# Reviewing a minibinder for a mannose PTS component IIA

The target is component IIA of the mannose-specific PTS system of Lacticaseibacillus paracasei, possibly one domain of the full protein.

Target sequence: MGNSNKREPWIILVSHGHMAKEVLASAEMIMGKLKEVKTFSLIEGESPEKLIHQMMASLRDAPENSIILVDLLGGTPSNVISKIASQHDYAVVTGLNLGMLIEAEMLRYQNKDNDPRQVAEKLVESGKKGIVDLKKRLAETSIEEGEL

Starting minibinder, 85 residues: MSKEDRKILKEAYLELLDMFKKYAGSADELTKAYKEFLKNNESPKILKGKIYRLFKEEVQANISEEEKEKAKKEFNKIMKKVKNI

The predicted pose of the binder on its target:
């Protein structure tokens, strides 16, 4: 049995530019203030090494079951995270969007001892679920209604 | 959202109303959130996010420490029913 006083997992958002901060702000419009959420930004003109140092310094004390959400697969932020995460049992998911962040908050609230692999799978599924070609979906709905 | 998903979500909402009334004495803001969801055709994800906010702000913040863990377990049990919606 793990430590029953285990700290709440952190959510770490990493992006090109200020996307991480703005997605957090959007989630907070819906959910209210989210505690233990850290944002990191690769800013134009700043070296990736600066981002690495900032993240390593901040994450020194992160709980092992913390959740890292990165804007894109590949690229500098994803590569930085891969290096850091190889030393820890974090859930790491790319394709950060608002639905994914809302889900991450709900998951850690429900159970602070979630298995990182299951968390990552759920976040991938949840992040994709709200992404549709809206015009195609509406056209398919109209055809079904017409046939009825 | 499927007809079955709407039914499951409505059933969870009704259980949450009872729970909010039990612990906080009122479910007015929860009722408003659900009515907005229906009126504005909101995403279920947005409604669920608002429900988490309301639980923390109106239930957890206003009950004794002795009741907080019990209320959280009840809340999580209900929300698990709509986990995949």
């Amino acid at each position: 049995m793990g430590n029953s006083n285990k700290r709440e997992p952190w959510i770490i958002l990493v992006s090109h530019g200020h996307m991480a901060k703005e997605v957090l702000a959007s989630a907070e419009m819906i959910m209210g203030k989210l505690k233990e959420v850290k944002t990191f930004s690769l800013i134009e003109g700043e070296s990736p090494e600066k981002l690495i140092h900032q993240m390593m310094a901040s994450l020194r004390d992160a709980p092992e079951n913390s959740i890292i959400l990165v804007d894109l697969l590949g690229g500098t932020p994803s590569n930085v995270i891969s290096k850091i995460a190889s030393q820890h049992d974090y859930a790491v998911v790319t394709g950060l969007n608002l639905g994914m962040l809302i889900e991450a908050e709900m998951l850690r609230y429900q159970n602070k001892d979630n298995d990182p692999r299951q968390v990552a799978e759920k976040l991938v599924e949840s992040g994709k679920k709200g992404i549709v070609d809206l015009k195609k979906r509406l056209a398919e709905t109209s055809i079904e209604e017409g046939e009825l | 959202m499927s007809k079955e998903d709407r039914k499951i979500l409505k059933e969870a909402y009704l259980e949450l109303l009872d729970m909010f009334k039990k612990y906080a004495g009122s479910a007015d803001e929860l009722t408003k959130a659900y009515k907005e969801f229906l009126k504005n055709n909101e995403s279920p994800k947005i409604l669920k996010g608002k429900i988490y906010r309301l639980f923390k702000e109106e239930v957890q913040a206003n009950i004794s420490e002795e009741e907080k863990e019990k209320a959280k377990k009840e809340f999580n049990k209900i929300m698990k029913k709509v986990k995949n919606i």

The site is mostly helical. It includes the target's M29 to G32, a stretch from G99 to Q110, and K122, S126 and K129. The binder meets it with helix 3, helix 4 and its C-terminal tail.

Every effect reported here rests on the scoring of a predicted complex, so structures and outcomes alike are computed, not measured. Each candidate carries replacements in the binder and is compared with the template, the best design up to that point.

## 1. N76V

Binder N76, in helix 4, lies against target Q110 and hydrogen-bonds to its backbone. Valine is predicted to be beneficial, and this candidate becomes the template.

V76 keeps the packing without the bond, suggesting that a small nonpolar group suffices here. The tail may also contribute: binder K83 trades a like-charge approach to target K122 for a backbone hydrogen bond, and binder N84 bonds to K122 too.

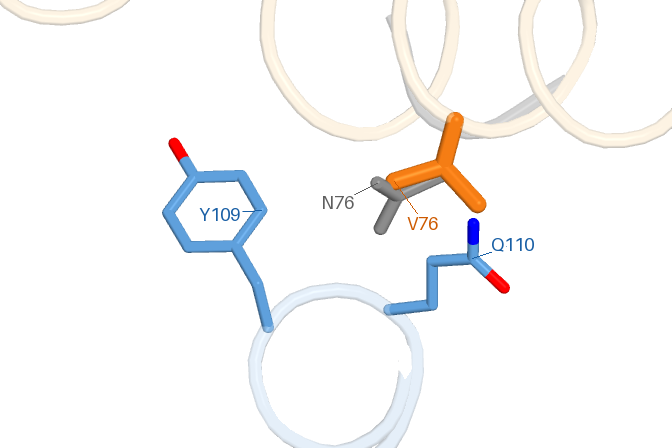
N76V beside target Y109 and Q110, with the old side chain gray, the new one orange and target residues blue. In every panel, a dashed line is a polar contact in that particular model; some don't hold up in repeat predictions, and the text doesn't count them.

## 2. R53M

In helix 3, binder R53 hydrogen-bonds to the backbone of target M29 and rests on M31 and G32. Methionine is expected to hurt.

M53 retains only the M31 contact. It can mimic arginine's aliphatic stem but cannot donate a hydrogen bond, a likely reason for the loss.

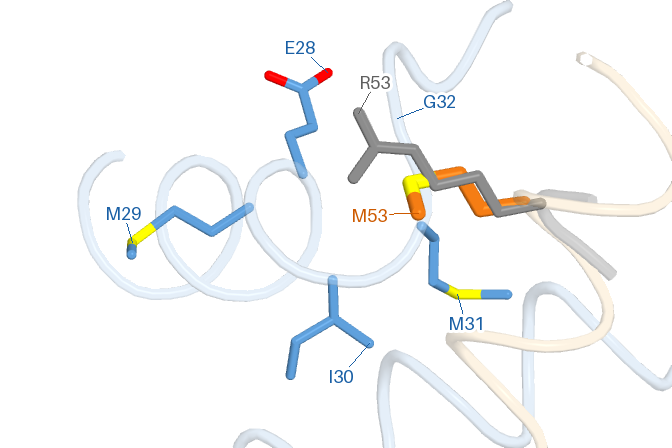
R53M with target residues E28 to G32.

## 3. K50S, F55W, K72F and K80E

Binder F55 and K72 both lie against target Y109, while K50 and K80 graze target I30 and Q110, respectively. The candidate is far inferior by the score.

No reliable pose emerges. Two larger aromatic groups might crowd Y109, but the four replacements cannot be judged separately.

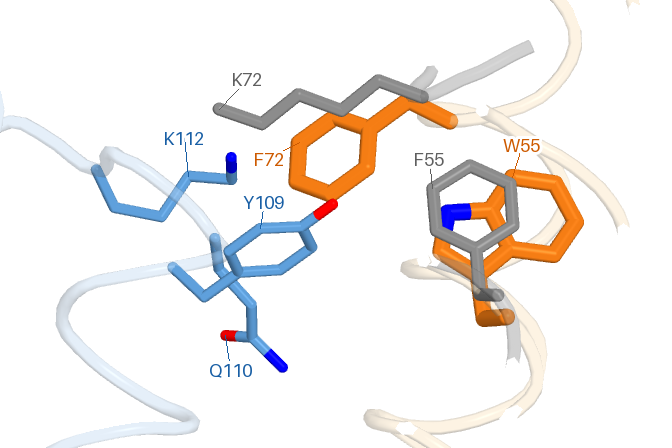
K72F and F55W with target Y109, Q110 and K112.

## 4. K45H, K50F, R53Y and I85H

Binder K45, in helix 3, covers target G99 and I102, forms a salt bridge with E103 and hydrogen-bonds to S126. R53 holds the target's M29 backbone, while K50 and I85 brush target I30 and K129. This set is expected to hurt badly.

The complex cannot be modelled with confidence. Losing R53 is a plausible cause, though it is not isolated here.

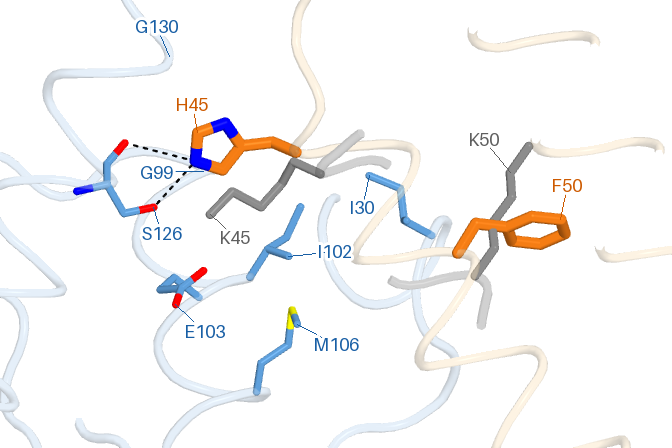
K45H and K50F with target residues including I30, I102 and E103.

## 5. A12V, K45R, K56F and Q60L

Binder K45 pairs with target E103, K56 hydrogen-bonds to the backbone of target M31, and Q60 skims target Y109. A12, in helix 1, has no lasting target contact. The combination is predicted to be strongly deleterious.

With the pose uncertain, there are no contacts to show which replacement is responsible.

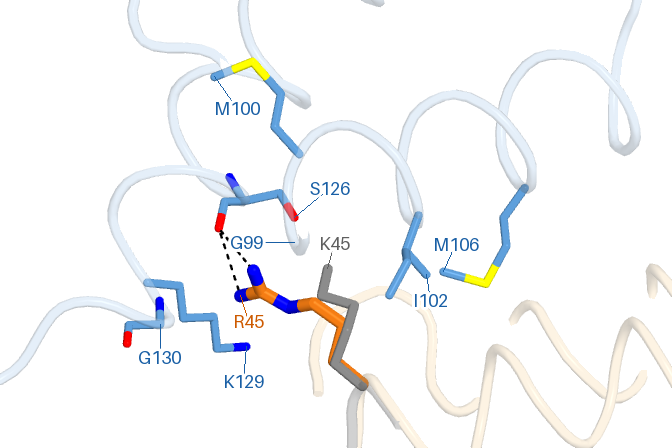
K45R with target residues including G99, I102 and S126.

## 6. R53V

Valine alone replaces binder R53, which spans target M29, M31 and G32. A large loss follows by the score.

The binder no longer docks convincingly. Short, branched valine has neither arginine's reach nor its donor groups, and it is less favorable in a helix. Any of these could explain why it fares worse than methionine.

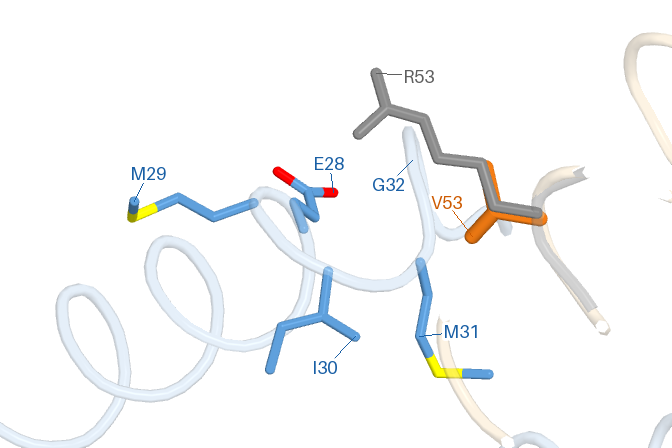
R53V laid onto the template's pose, with target E28 to G32.

## 7. R53Y and I85Q

Binder R53 bonds to the target's M29 backbone, and the terminal I85 only brushes target K129. The pair is predicted to be deleterious.

Y53 preserves the packing on target M31 and G32 but lacks the M29 bond, again suggesting that packing is not enough. Q85 remains peripheral. Binder K56 moves from target M31 to E105 and Y109, and the tail loses its bonds to target K122, so the cause may be shared.

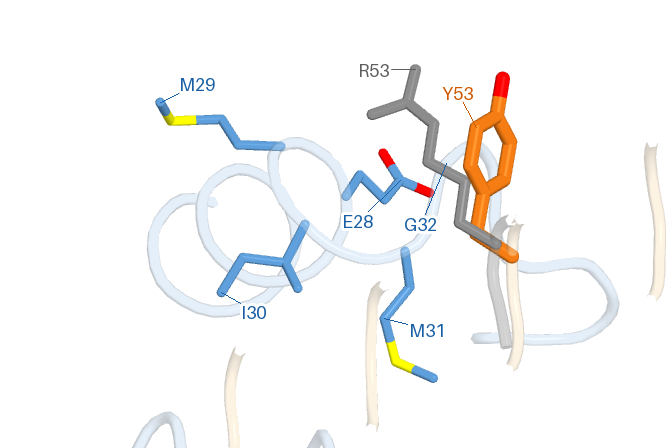
R53Y with target E28 to G32.

## 8. K56I

Binder K56 reaches from helix 3 to the backbone of target M31. Isoleucine is inferior by the score.

I56 lies against target Y109 instead. Binder Y52 gives up target M106 and Q110 to pack against and hydrogen-bond with E105. These exchanges do not clearly explain the result, though a branched side chain may fit this helical position poorly.

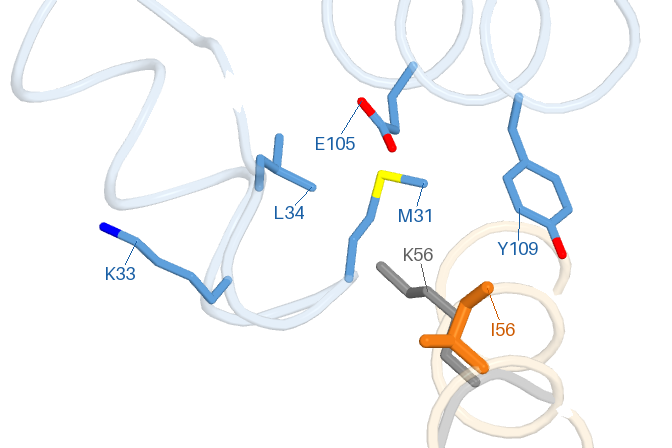
K56I with target residues including M31, E105 and Y109.

## 9. Y52V

Binder Y52, in helix 3, lies among target M31, M106 and Y109 and hydrogen-bonds to Q110. Valine is expected to hurt considerably.

V52 still touches M31 and Y109 but loses M106 and the bond. New contacts from binder K45 and K56 do not compensate. The center of the site probably needs a large ring to fill it.

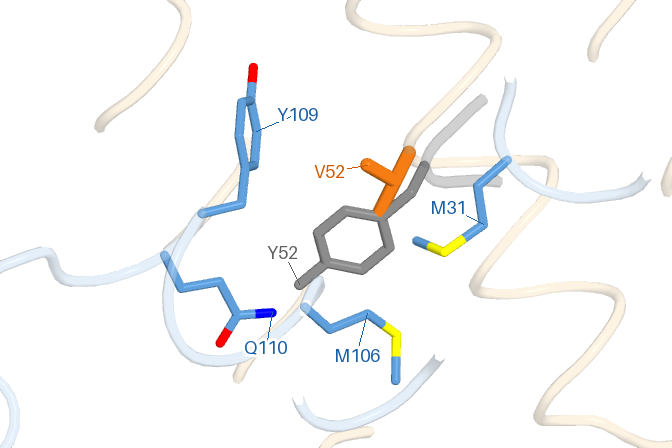
Y52V with target M31, M106, Y109 and Q110.

## 10. K45R, G49F, Y52G and K56E

Binder K45 pairs with target E103, G49 sits lightly against target I30 and M31, Y52 fills the center, and K56 bonds to the target's M31 backbone. The prediction is strongly deleterious.

No dependable pose is found. Removing the Y52 ring could be enough, given the valine result, but the other replacements may add to the damage.

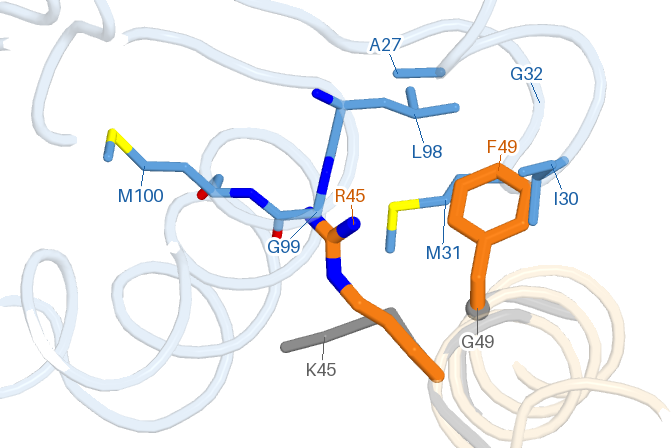
K45R and G49F laid onto the template's pose, with target residues including I30, M31 and G99.

## 11. F55H and N62K

Both positions are in helix 3, where binder F55 lies against target Y109 and N62 has no lasting target contact. The pair is expected to help, and both replacements enter the template.

H55 keeps the packing and adds a hydrogen bond to Y109, while binder K56 gains a salt bridge with target E105. A ring that can also hydrogen-bond suits a tyrosine partner. Since K62 makes no steady contact, H55 is the likelier source of the gain, though neither is tested alone.

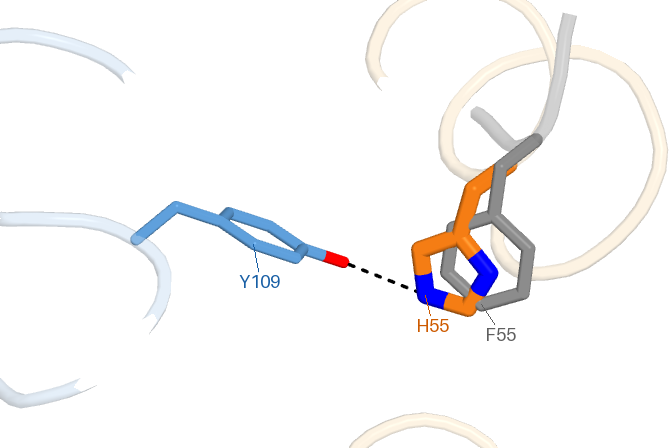
F55H beside target Y109.

## 12. K50T and F75L

Binder K50 grazes target I30, and F75 presses on target Y109 from helix 4. By the score, this candidate is inferior to the template.

T50 stays marginal, while L75 hardly reaches Y109. Binder H55 also loses its packing there, K56 loses its salt bridge, and R53 switches its bond from target M29 to I30. The smaller leucine may loosen the cluster around Y109.

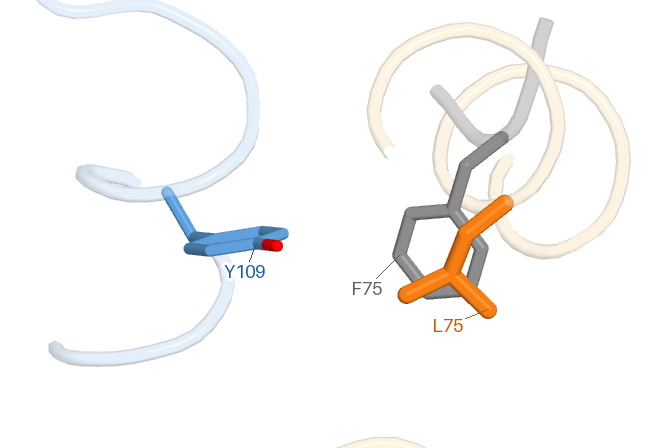
F75L beside target Y109.

## 13. K45R, K50E, R53K and N84D

Binder K45 pairs with target E103, K50 brushes target I30, and R53 bonds to target M29. In the tail, N84 bonds to target K122 and, through its backbone, K129. These replacements are expected to hurt severely.

The pose becomes unreliable. Lysine keeps the charge at position 53 but lacks arginine's flat, multi-donor tip, which is one possible cause among several.

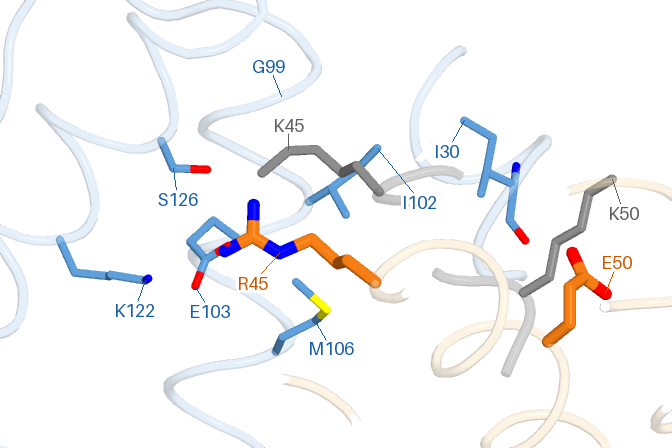
K45R and K50E laid onto the template's pose, with target residues including I30, E103 and S126.

## 14. K45V, K56M, I63V and K83S

Binder K45 contacts target G99, I102, E103 and S126, and K56 pairs with target E105 while resting on Y109. In the loops, K83 makes a backbone bond to target K122 and I63 has no steady contact. The candidate is superior by the score, and all four replacements are carried forward.

V45 keeps G99 and I102, M56 keeps Y109, S83 keeps the backbone bond, and V63 stays off the interface. Binder Y52 moves its hydrogen bond from target Q110 to E105, V76 gains target Y109, and K48 now pairs with target E103. Nonpolar groups may suit positions 45 and 56 as long as both glutamates find other partners, but no single replacement can be credited.

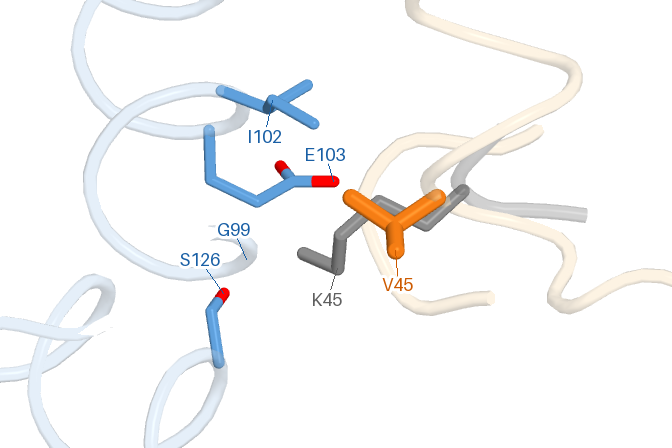
K45V with target G99, I102, E103 and S126.

## 15. K48Y and V76Y

Binder K48 forms the salt bridge with target E103, and V76 nestles against target Y109 and Q110. The two tyrosines are predicted to be deleterious.

Y48 only skims target M106, and Y76 keeps Q110 but loses Y109, although binder F75 gains M106. Leaving E103 unpaired and adding bulk at position 76 are both plausible costs.

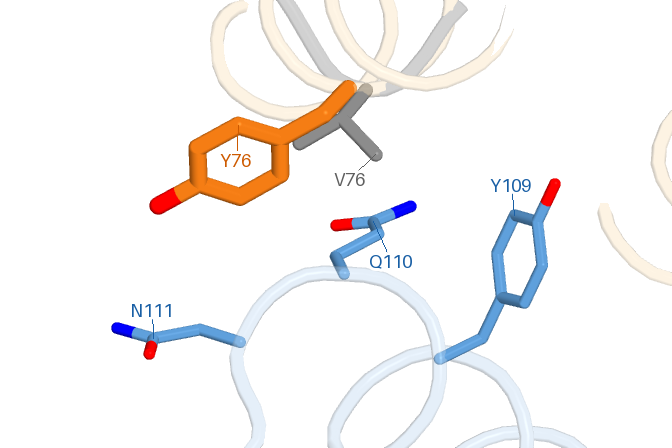
V76Y with target Y109, Q110 and N111.

## 16. V45K and K48F

Binder V45 covers target G99 and I102, and K48 pairs with target E103. The exchange is predicted to be neutral, and the template stays.

F48 makes little contact, but K45 restores its bonds to target E103 and S126. This suggests that a lysine at either position can serve E103.

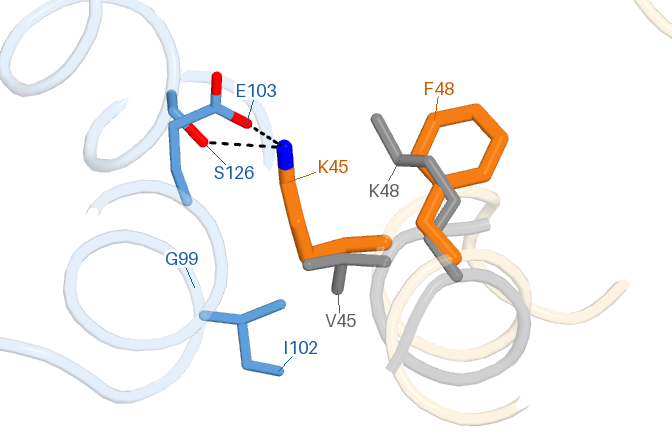
V45K and K48F with target G99, I102, E103 and S126.

## 17. K72F

Binder K72 lies along target Y109 from helix 4. Phenylalanine here is far inferior by the score.

F72 touches Y109, but binder Y52 and H55 both lose their contacts with it. The rigid ring probably disturbs an arrangement that flexible lysine accommodates. It may also have contributed to candidate 3's result.

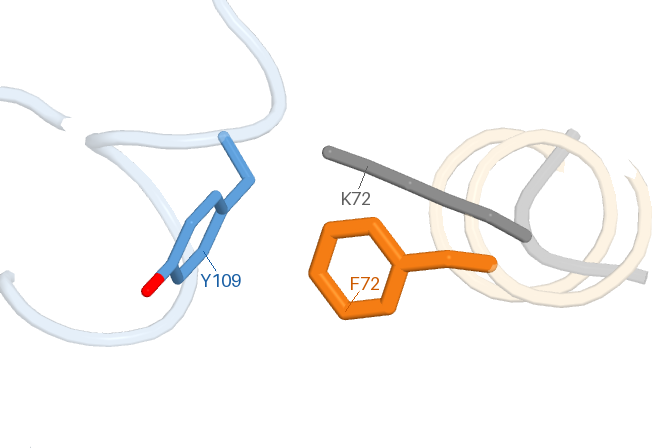
K72F beside target Y109.

## 18. R53S and I85L

Binder R53 engages target M29, M31 and G32, while I85 makes glancing contact with target K129. A strongly deleterious effect is predicted.

There is no trustworthy pose. Serine is polar but probably too short to replace arginine, echoing the valine result, although I85L is not excluded.

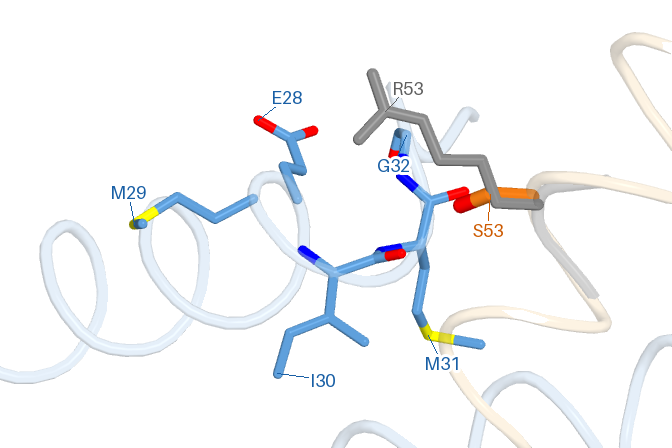
R53S laid onto the template's pose, with target E28 to G32.

## 19. G49I and Y52F

Binder G49 lies lightly against target I30, M31 and I102. Y52 contacts target M31, E105, M106 and Y109, with a hydrogen bond to E105. Together, the replacements are expected to hurt greatly.

F52 keeps the packing but cannot make the bond. I49 reaches target I102 and M106, while binder V45, R53 and M79 lose target I102, G32 and M106, respectively. Added bulk may wedge the helix away, and the missing hydroxyl may cost as well.

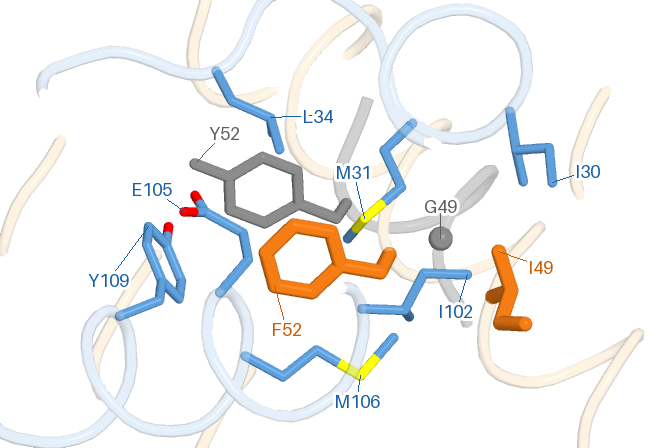
Y52F and G49I with target residues including M31, I102, E105 and M106.

## The resulting design

Candidate 14 is the best overall. It carries K45V, F55H, K56M, N62K, I63V, N76V and K83S, has a confidently predicted interface, and is far superior to the start by the score.

Final sequence: MSKEDRKILKEAYLELLDMFKKYAGSADELTKAYKEFLKNNESPVILKGKIYRLHMEEVQAKVSEEEKEKAKKEFVKIMKKVSNI

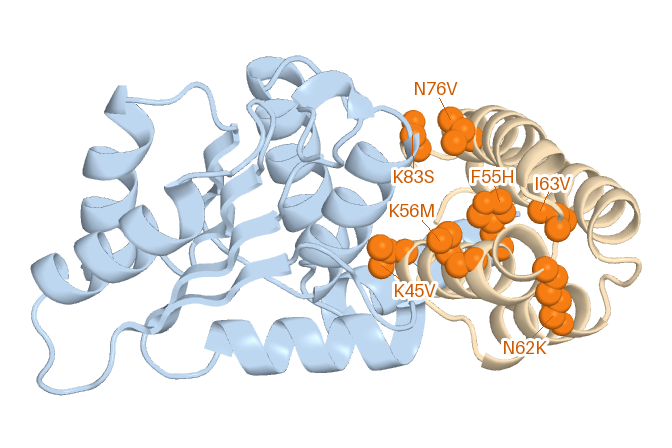
The final complex, with the target pale blue, the binder pale orange and side chains that differ from the start as orange spheres.

## What this target wants

The predictions favor two anchors on binder helix 3. Tyrosine at 52 fills the space among target M31, M106 and Y109 and offers its hydroxyl to E105. Arginine at 53 reaches the target's M29 backbone and lies over M31 and G32. Every candidate that replaces either scores worse.

Around target Y109, the favored binder side chains are a hydrogen-bonding ring at 55, methionine at 56, flexible lysine at 72, phenylalanine at 75 and compact valine at 76. Valine at 45 covers target G99 and I102, and a lysine at 45 or 48 pairs with target E103. The binder's tail meets target K122 and K129 largely through backbone hydrogen bonds.

The predictions argue most directly against valine at 52 or 53, methionine at 53, isoleucine at 56 and phenylalanine at 72. They also disfavor bulk at 49 or 76, leucine at 75 and arginine at 45, but only on the evidence of combined replacements.